# Designing a minibinder against a DUF3253 domain-containing protein

The target is a DUF3253 domain-containing protein from an Anaerolineales bacterium, possibly a single domain of it.

Target sequence: MSSKKYTKKISDEEVRETILQMCSAAGTDSSVKPEDIAIEIYPEEWQSVLKRVRLFAKQLALTNEIEILRKGQPVDPNDFKGLIRLRVTEAFLNGDNERANLSIA

Starting minibinder: SEETRRALREIERFAEGLSIEEVEAMLIITESQIDFYQRLPREERSPEHRATLNFLIAVYFVFLRVLLRKRRRREAAQQ

This is the structural model for those sequences.
């Protein structure tokens, strides 16, 4: 193939929506690895989207839609490193958070 | 769970065969179902109701992701 395969253009919305889809499916009793979300989005080159997954996870945690977990415990969304997992909040699932609605508008 | 992931993939495949207007209709229906479950008093929410709510919200995002991909394809084809 003379040209490289065109890199799939993955929108910010698709990243955010996939995080929420997978975390909602897992529920509040489980959690999701960022790597698994990246694989769902772009299995052929999932490492290429992993930083974006972590970025949008931070944004969703700051709006209380998810929690970022390290070793099963919530960590500061503004300051986390290493291996993390993601989990939807009860407020998001129940629609109780003023900013945690399905329609974030 | 693996069973849930399989179900969501089947719903995605189903939605991919729908028109944009049909996916929009599915989103409206799903949002209405989510709203109904979210309005139940929290003390009445059993594990089964919570599992249904979790699943409905995941389904909503499956339809939303499919819709946005279809819209982008339509926009690209119009240019």
């Amino acid at each position: 193939m003379s040209s490289k395969k065109y890199t799939k253009k993955i929108s910010d919305e698709e990243v955010r929506e996939t995080i929420l889809q997978m975390c909602s499916a897992a529920g509040t009793d489980s959690s999701v690895k960022p790597e698994d979300i990246a694989i769902e989005i772009y299995p052929e080159e999932w490492q290429s989207v992993l930083k974006r997954v972590r970025l949008f996870a931070k944004q969703l945690a700051l709006t209380n839609e998810i929690e970022i977990l390290r070793k099963g415990q919530p960590v500061d969304p503004n300051d986390f490193k290493g291996l993390i997992r993601l989990r939807v909040t009860e407020a998001f699932l129940n629609g109780d958070n003023e900013r945690a609605n399905l329609s974030i508008a | 769970s693996e069973e849930t992931r399989r179900a969501l993939r089947e719903i995605e495949r189903f939605a991919e065969g729908l028109s944009i207007e049909e996916v929009e209709a599915m989103l409206i229906i799903t949002e209405s179902q989510i709203d109904f479950y979210q309005r139940l008093p929290r003390e009445e929410r059993s594990p089964e109701h919570r599992a249904t709510l979790n699943f409905l919200i995941a389904v909503y995002f499956v339809f939303l992701r499919v819709l946005l991909r279809k819209r982008r394809r339509r926009e690209a084809a119009q240019q």

All structures and binding effects here are model predictions, so experiments might show something different.

## Helix 3 and its neighbors

The first design is D35E/I57H/L68H. In the starting binder, D35 has no lasting target contact, I57 rests against target S24, F92 and L93, and L68 grazes target E13 and E17. The result is a far better predicted binder and becomes the incumbent. E35 remains unengaged, H57 keeps F92 and L93, and H68 meets both glutamates, hydrogen bonding to E17. Histidine plausibly suits that acidic patch better than leucine, though no mutation is tested alone.

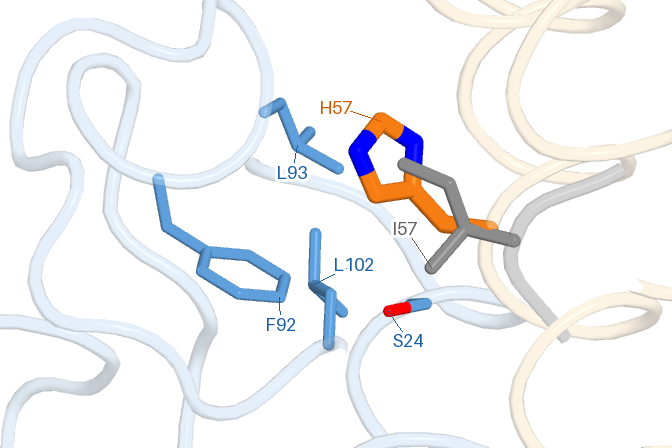
I57H beside target S24, F92, L93 and L102, with the old side chain gray, the new one orange and target residues blue. Only one of the repeated predictions is pictured each time, with dashes for its possible hydrogen bonds; some don't hold up in repeat predictions, and the text doesn't count them.

L27F enlarges a helix 2 leucine that leans on target I104. It is predicted to destabilize the complex greatly. F27 finds no lasting partner, and binder F61 loses target L102, suggesting that the ring fits poorly and disturbs nearby packing.

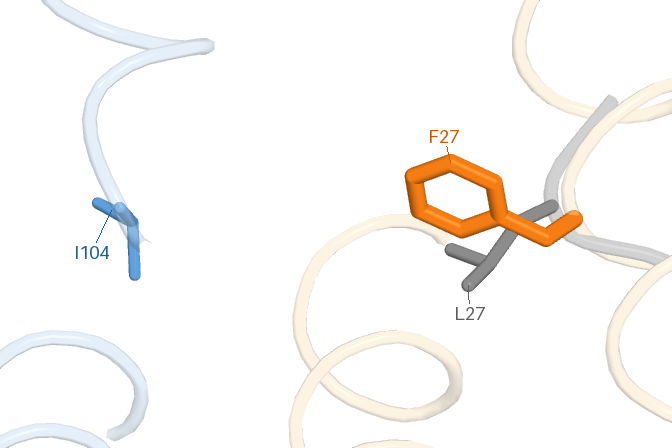
L27F with target I104.

In L53I/A58K/R71Q, the original L53 brushes target L93 and N94, A58 sits against target A25, and R71 hydrogen bonds to the backbone of target I104 and A105. This is a much poorer predicted binder, with no reliable placement on the target. Lysine may be too long for the alanine's space, but the other mutations could contribute.

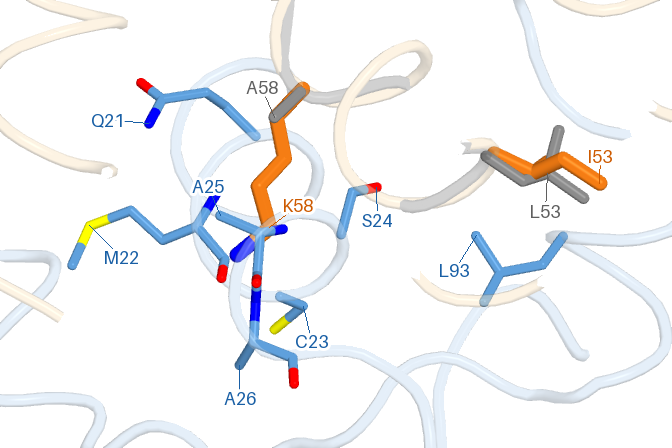
A58K and L53I laid onto the earlier pose, near target Q21, S24, A25 and L93.

T4I changes a helix 1 residue that only skims target A25. Predicted binding is essentially unchanged, so the incumbent stays. Isoleucine skims A25 too, and the position appears peripheral.

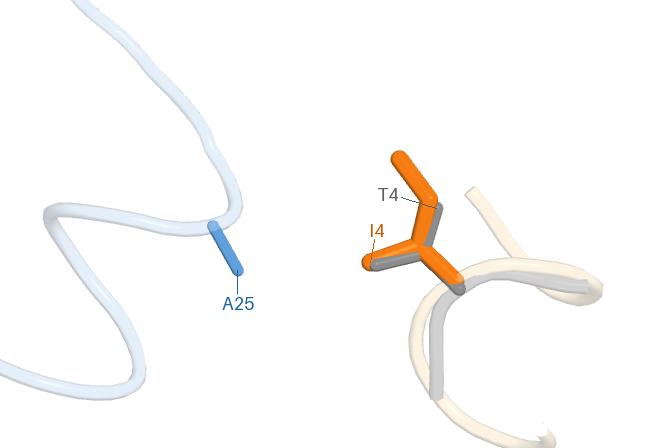
T4I with target A25.

L27Y/A58G alters the binder's contacts with target I104 and A25, respectively. Predicted binding is far poorer, and the model cannot settle on an arrangement. Tyrosine may repeat phenylalanine's difficulty at 27, while glycine removes a packing methyl group and tends to loosen helices.

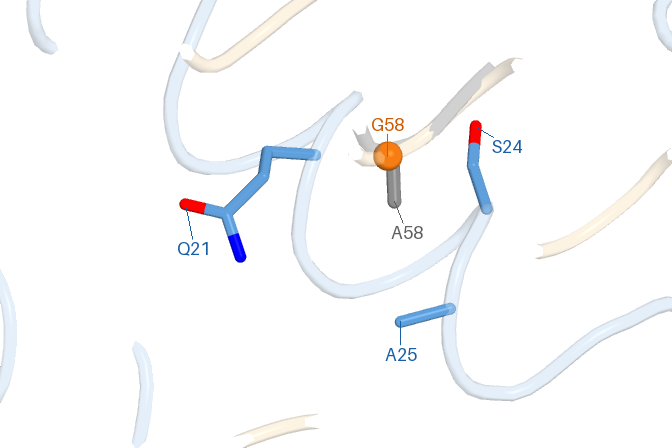
A58G laid onto the earlier pose, with target Q21, S24 and A25.

## The surface around target F92

Next is N54V/F61N. Binder N54 lightly touches target S24, A25, G27 and L93, while F61 nestles among target E17, L20, Q21, F92 and L102. The pair is predicted to destabilize the complex severely. The binder docks differently, with neither new residue holding a contact. A small polar asparagine probably cannot replace the ring's broad nonpolar surface, although N54V may share the blame.

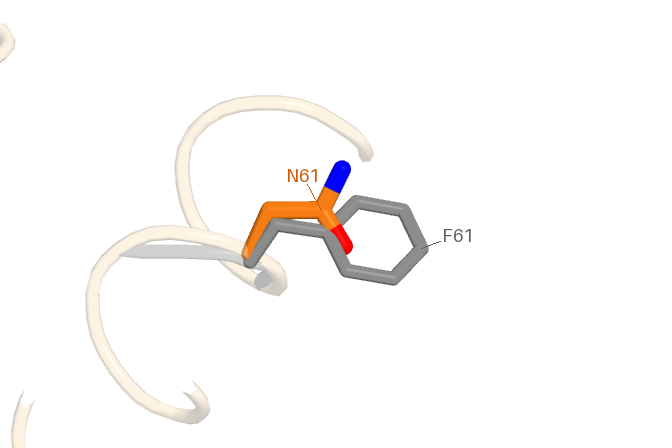
F61N, with the old binder laid onto the new pose and no target residue close enough to draw.

H57I/A58M/R71V replaces the binder residues touching target F92 and L93, target A25, and the backbone of target I104 and A105, respectively. The design is a far poorer predicted binder and has no dependable pose. The starting binder accommodates isoleucine at 57, so crowding by M58 or the loss of R71 seems a likelier cause.

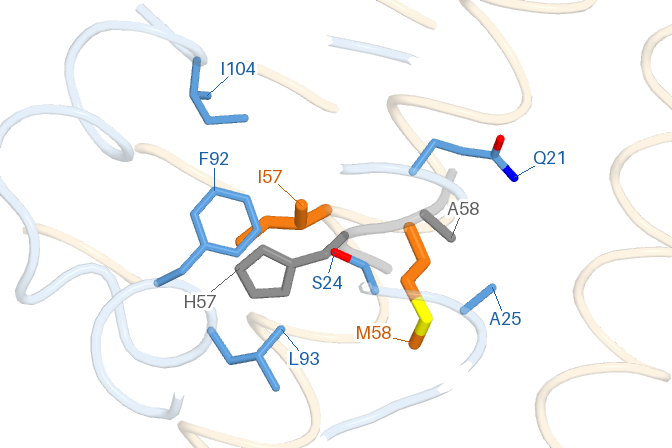
H57I and A58M near target Q21, S24, A25, F92 and L93.

E31D/H57F/F61I changes binder E31, which grazes target I104, along with H57 and F61, which both lean on target F92. A large destabilization is predicted. In a different pose, D31 brushes target Q21, F57 meets target E17 and Q21, and I61 keeps only F92. The new ring may be taking over part of the site that F61 vacates.

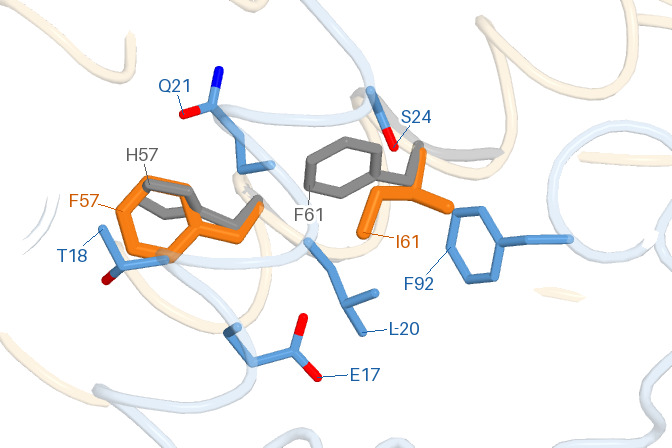
F61I and H57F, with the old binder laid onto the new pose, near target E17, L20, Q21 and F92.

## The acidic helix and the polar rim

L64R puts a positive charge where the binder's leucine lies against target E17. It makes a much poorer predicted binder. Yet R64 forms salt bridges with target E13 and E17 and a hydrogen bond to the target N101 backbone. Meanwhile, binder L27 loses target I104, and binder H68 loses its packing against E17. The new charge pairs apparently cannot repay the disturbed packing and the cost of stripping water from charged groups.

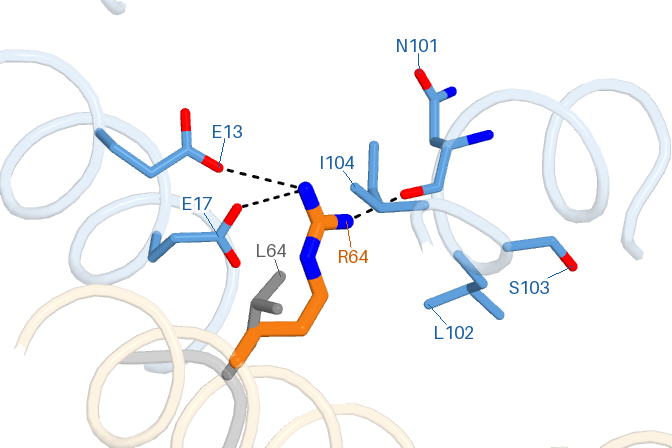
L64R with target E13, E17, N101 and I104.

With Y60R/F61W/R72G, the binder gives up Y60's light touch on target L102, S103 and I104, F61's seat around target L20 and F92, and R72's contact with target S11. Predicted binding becomes far poorer, and no trustworthy pose emerges. Tryptophan may overfill the site, but a new charge beside nonpolar residues and a glycine in the helix are also suspects.

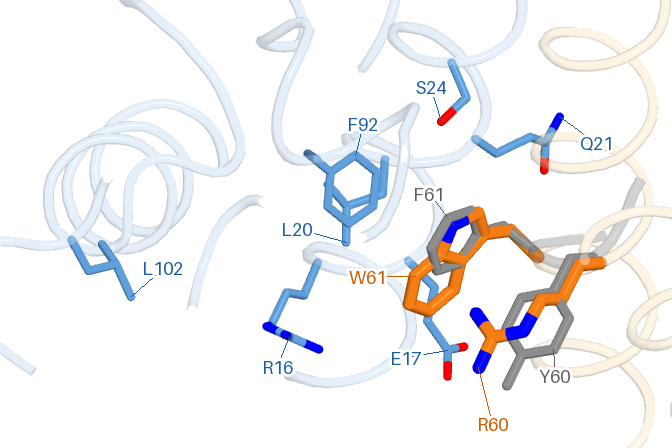
F61W and Y60R near target E17, L20, Q21, F92 and L102.

R50K swaps a binder arginine that hydrogen bonds to target T28 and forms a salt bridge with target E90. The predicted stability of the complex hardly moves, and the incumbent is retained. Lysine preserves both interactions, so either positive side chain seems adequate.

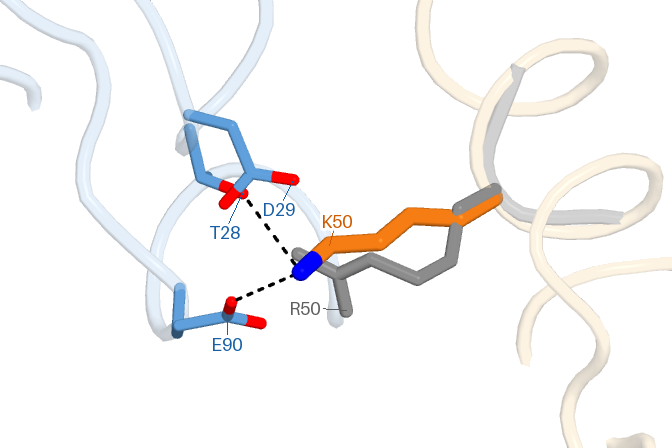
R50K with target T28, D29 and E90.

N54H/V62Q alters binder N54, lightly touching the target around S24, and V62, which rests on target Q21. Together they are predicted to destabilize the complex sharply. The binder shifts: H54 hydrogen bonds to target E17, Q62 has no lasting partner, and binder L27 and F61 lose target I104 and E17, respectively. The larger side chains may not fit the original arrangement.

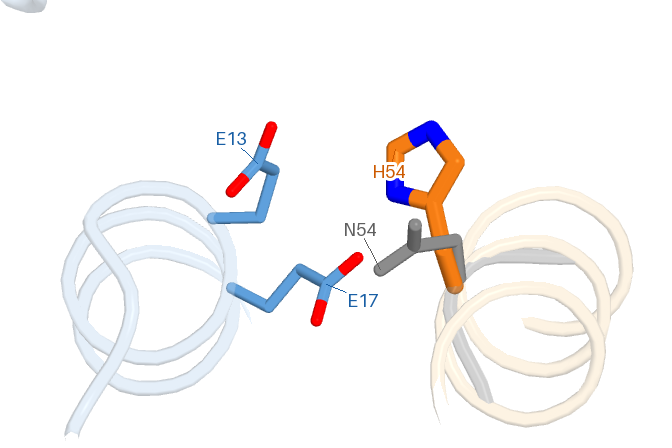
N54H, with the old binder laid onto the new pose, beside target E13 and E17.

## Around target L102 and I104

Y60F removes the hydroxyl from a binder ring that brushes target L102, S103 and I104. It is neither a better nor a poorer predicted binder and is set aside. F60 settles against L102, but that closer contact brings no evident benefit here.

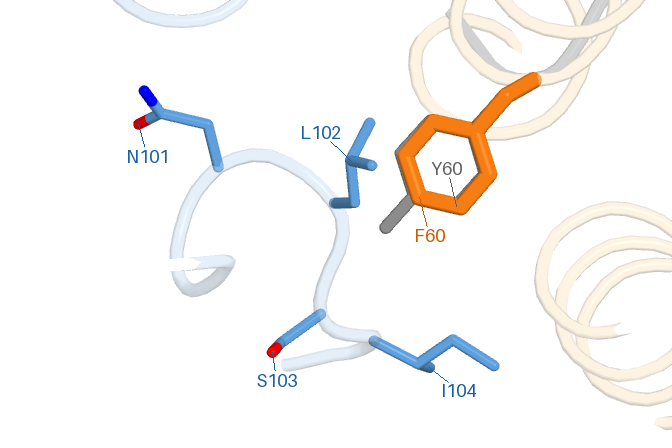
Y60F with target N101, L102, S103 and I104.

E31K reverses the charge of a helix 2 residue that just reaches target I104. This is predicted to stabilize the complex, making it the incumbent. K31 lies against target L102, binder I34 joins it there, and binder R42 gains a salt bridge with target D96, although some contacts of binder H68 and R71 lapse. Lysine's hydrocarbon stem probably suits the leucine, and its charge may suit the acidic surroundings.

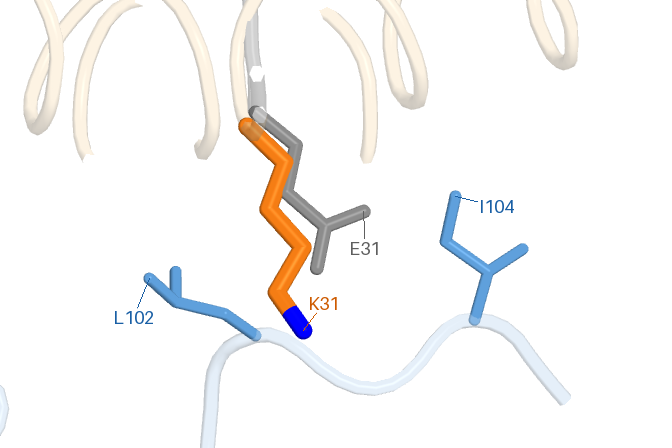
E31K with target L102 and I104.

E12R/Y60F follows. Binder E12 has no lasting contact now, though it began near the like-charged target E40, and Y60 now rests on target L102. The combination is a better predicted binder and is carried forward. R12 just reaches E40, F60 covers L102 and I104, and binder R65 gains salt bridges with target E14 and E40. Since Y60F alone was neutral earlier, the charge reversal may matter more, but F60 could help in this new background.

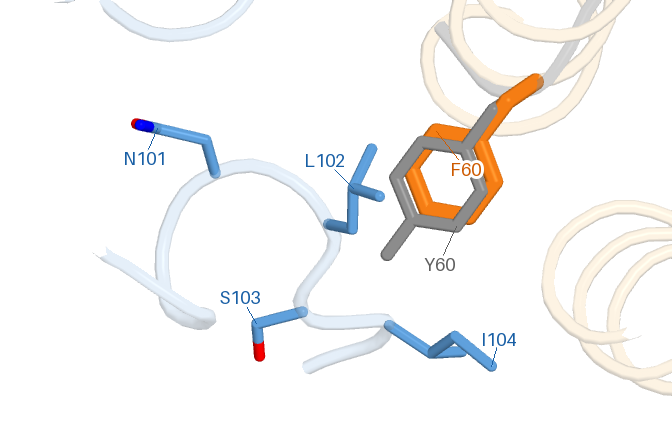
Y60F beside target L102 and I104, with N101 and S103 also drawn.

## The edges of the interface

In I28T/R42L/L67F, binder I28 and L67 only graze target I104, while the loop residue R42 touches target N94 and pairs with target D96. Predicted binding stays about level, and the incumbent stands. T28 and F67 still graze I104, whereas L42 disengages, suggesting that the loop's salt bridge is dispensable.

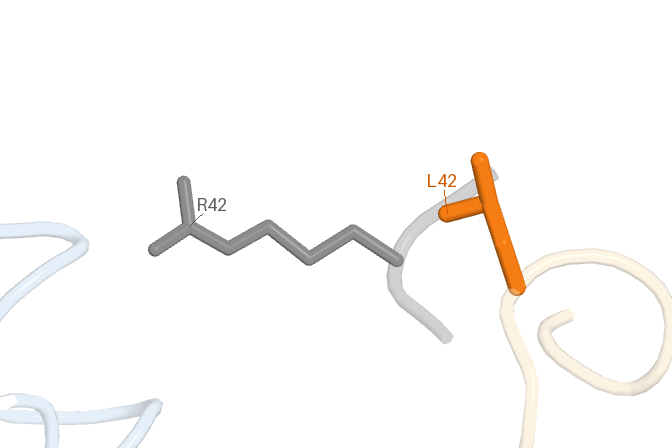
R42L, with the old binder laid onto the new pose and no target residue within drawing range.

I28V/V62K changes the binder's faint contact with target I104 and its valine against target Q21. The design is a poorer predicted binder. V28 still skims I104, and K62 keeps Q21 while adding a salt bridge to target E40, but binder H68 loses its hydrogen bond to the target A105 backbone. That loss may contribute, though the contacts do not clearly explain the result.

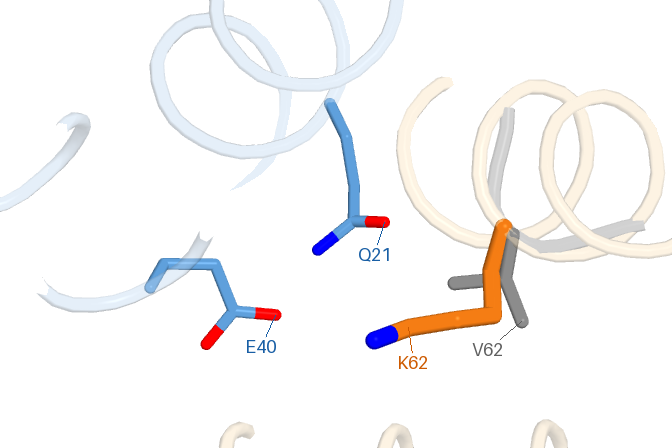
V62K with target Q21 and E40.

R42K keeps the charge of the binder residue touching target N94 and D96. No appreciable change in stability is predicted, and arginine stays. K42 holds neither contact, and binder R45 loses its hydrogen bond to N94, again implying that this loop contributes little.

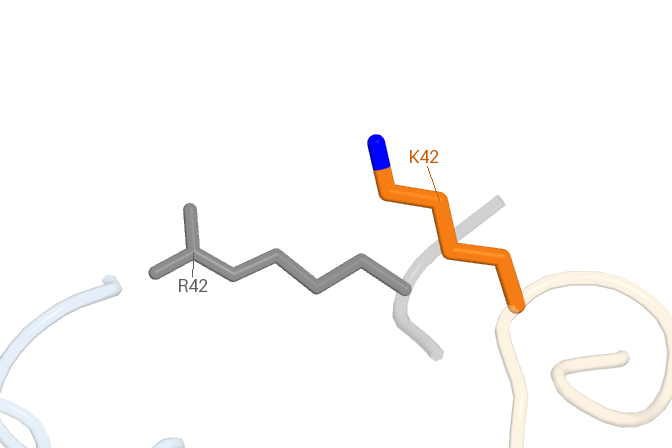
R42K, with the old binder laid onto the new pose and no target residue near enough to show.

R12E/F60Y/H68R restores two starting residues and replaces a histidine. Binder R12 is just within reach of target E40, F60 covers target L102 and I104, and H68 touches target E13 while hydrogen bonding to target E17 and the A105 backbone. The mutations are predicted to destabilize the complex greatly. E12 disengages, Y60 keeps the ring's contacts, and R68 forms a salt bridge with E17 but lacks the backbone bond. Binder R65 loses its bonds to target E14 and T18. The drop exceeds the earlier gain from E12R/Y60F, hinting that arginine suits position 68 less well than histidine.

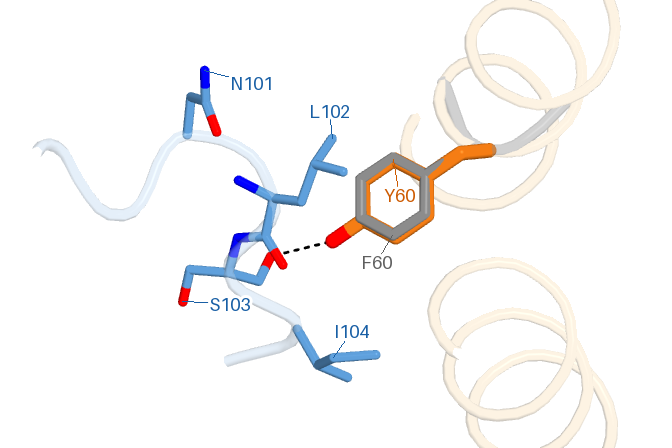
F60Y with target N101, L102, S103 and I104.

## What the target wants from a binder

The best design carries E12R/E31K/D35E/I57H/Y60F/L68H. It is a far better predicted binder than the start, with a confidently modelled interface.

Final sequence: SEETRRALREIRRFAEGLSIEEVEAMLIITKSQIEFYQRLPREERSPEHRATLNFLHAVFFVFLRVLHRKRRRREAAQQ

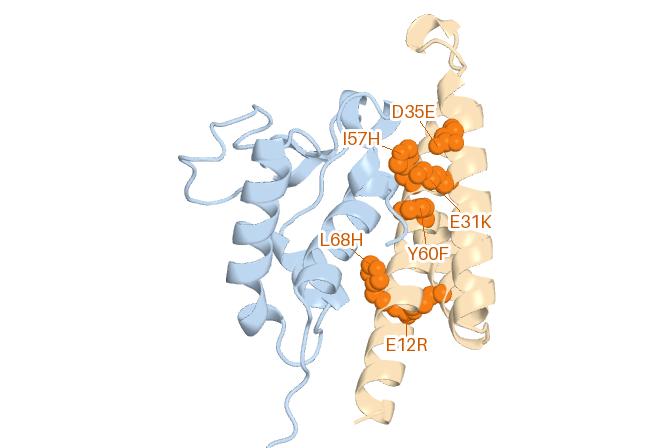
The whole final complex, with the target pale blue, the binder pale orange and side chains that differ from the start as orange spheres.

The predictions favor a closely fitted helix 3. F61 sits among target L20, F92 and L102, flanked by H57 against target F92 and L93, a small A58 against target A25, and a compact V62 against target Q21. Every design replacing binder residue 58, 61 or 62 is a poorer predicted binder, although each also carries other mutations. Target L102 and I104 favor nonpolar contact from binder L27, L64, a ring at 60 and the stem of K31.

Along the target's acidic helix, the predictions favor binder H68, R65 and R72, with positive rather than negative side chains at binder positions 12 and 31. Binder position 50 accepts arginine or lysine opposite target E90, while positions 4 and 42 appear tolerant.

The changes to avoid are an aromatic ring at 27, arginine at 64 and probably arginine at 68. In these models, an added salt bridge is no guarantee of tighter predicted binding when it disturbs the fit around it.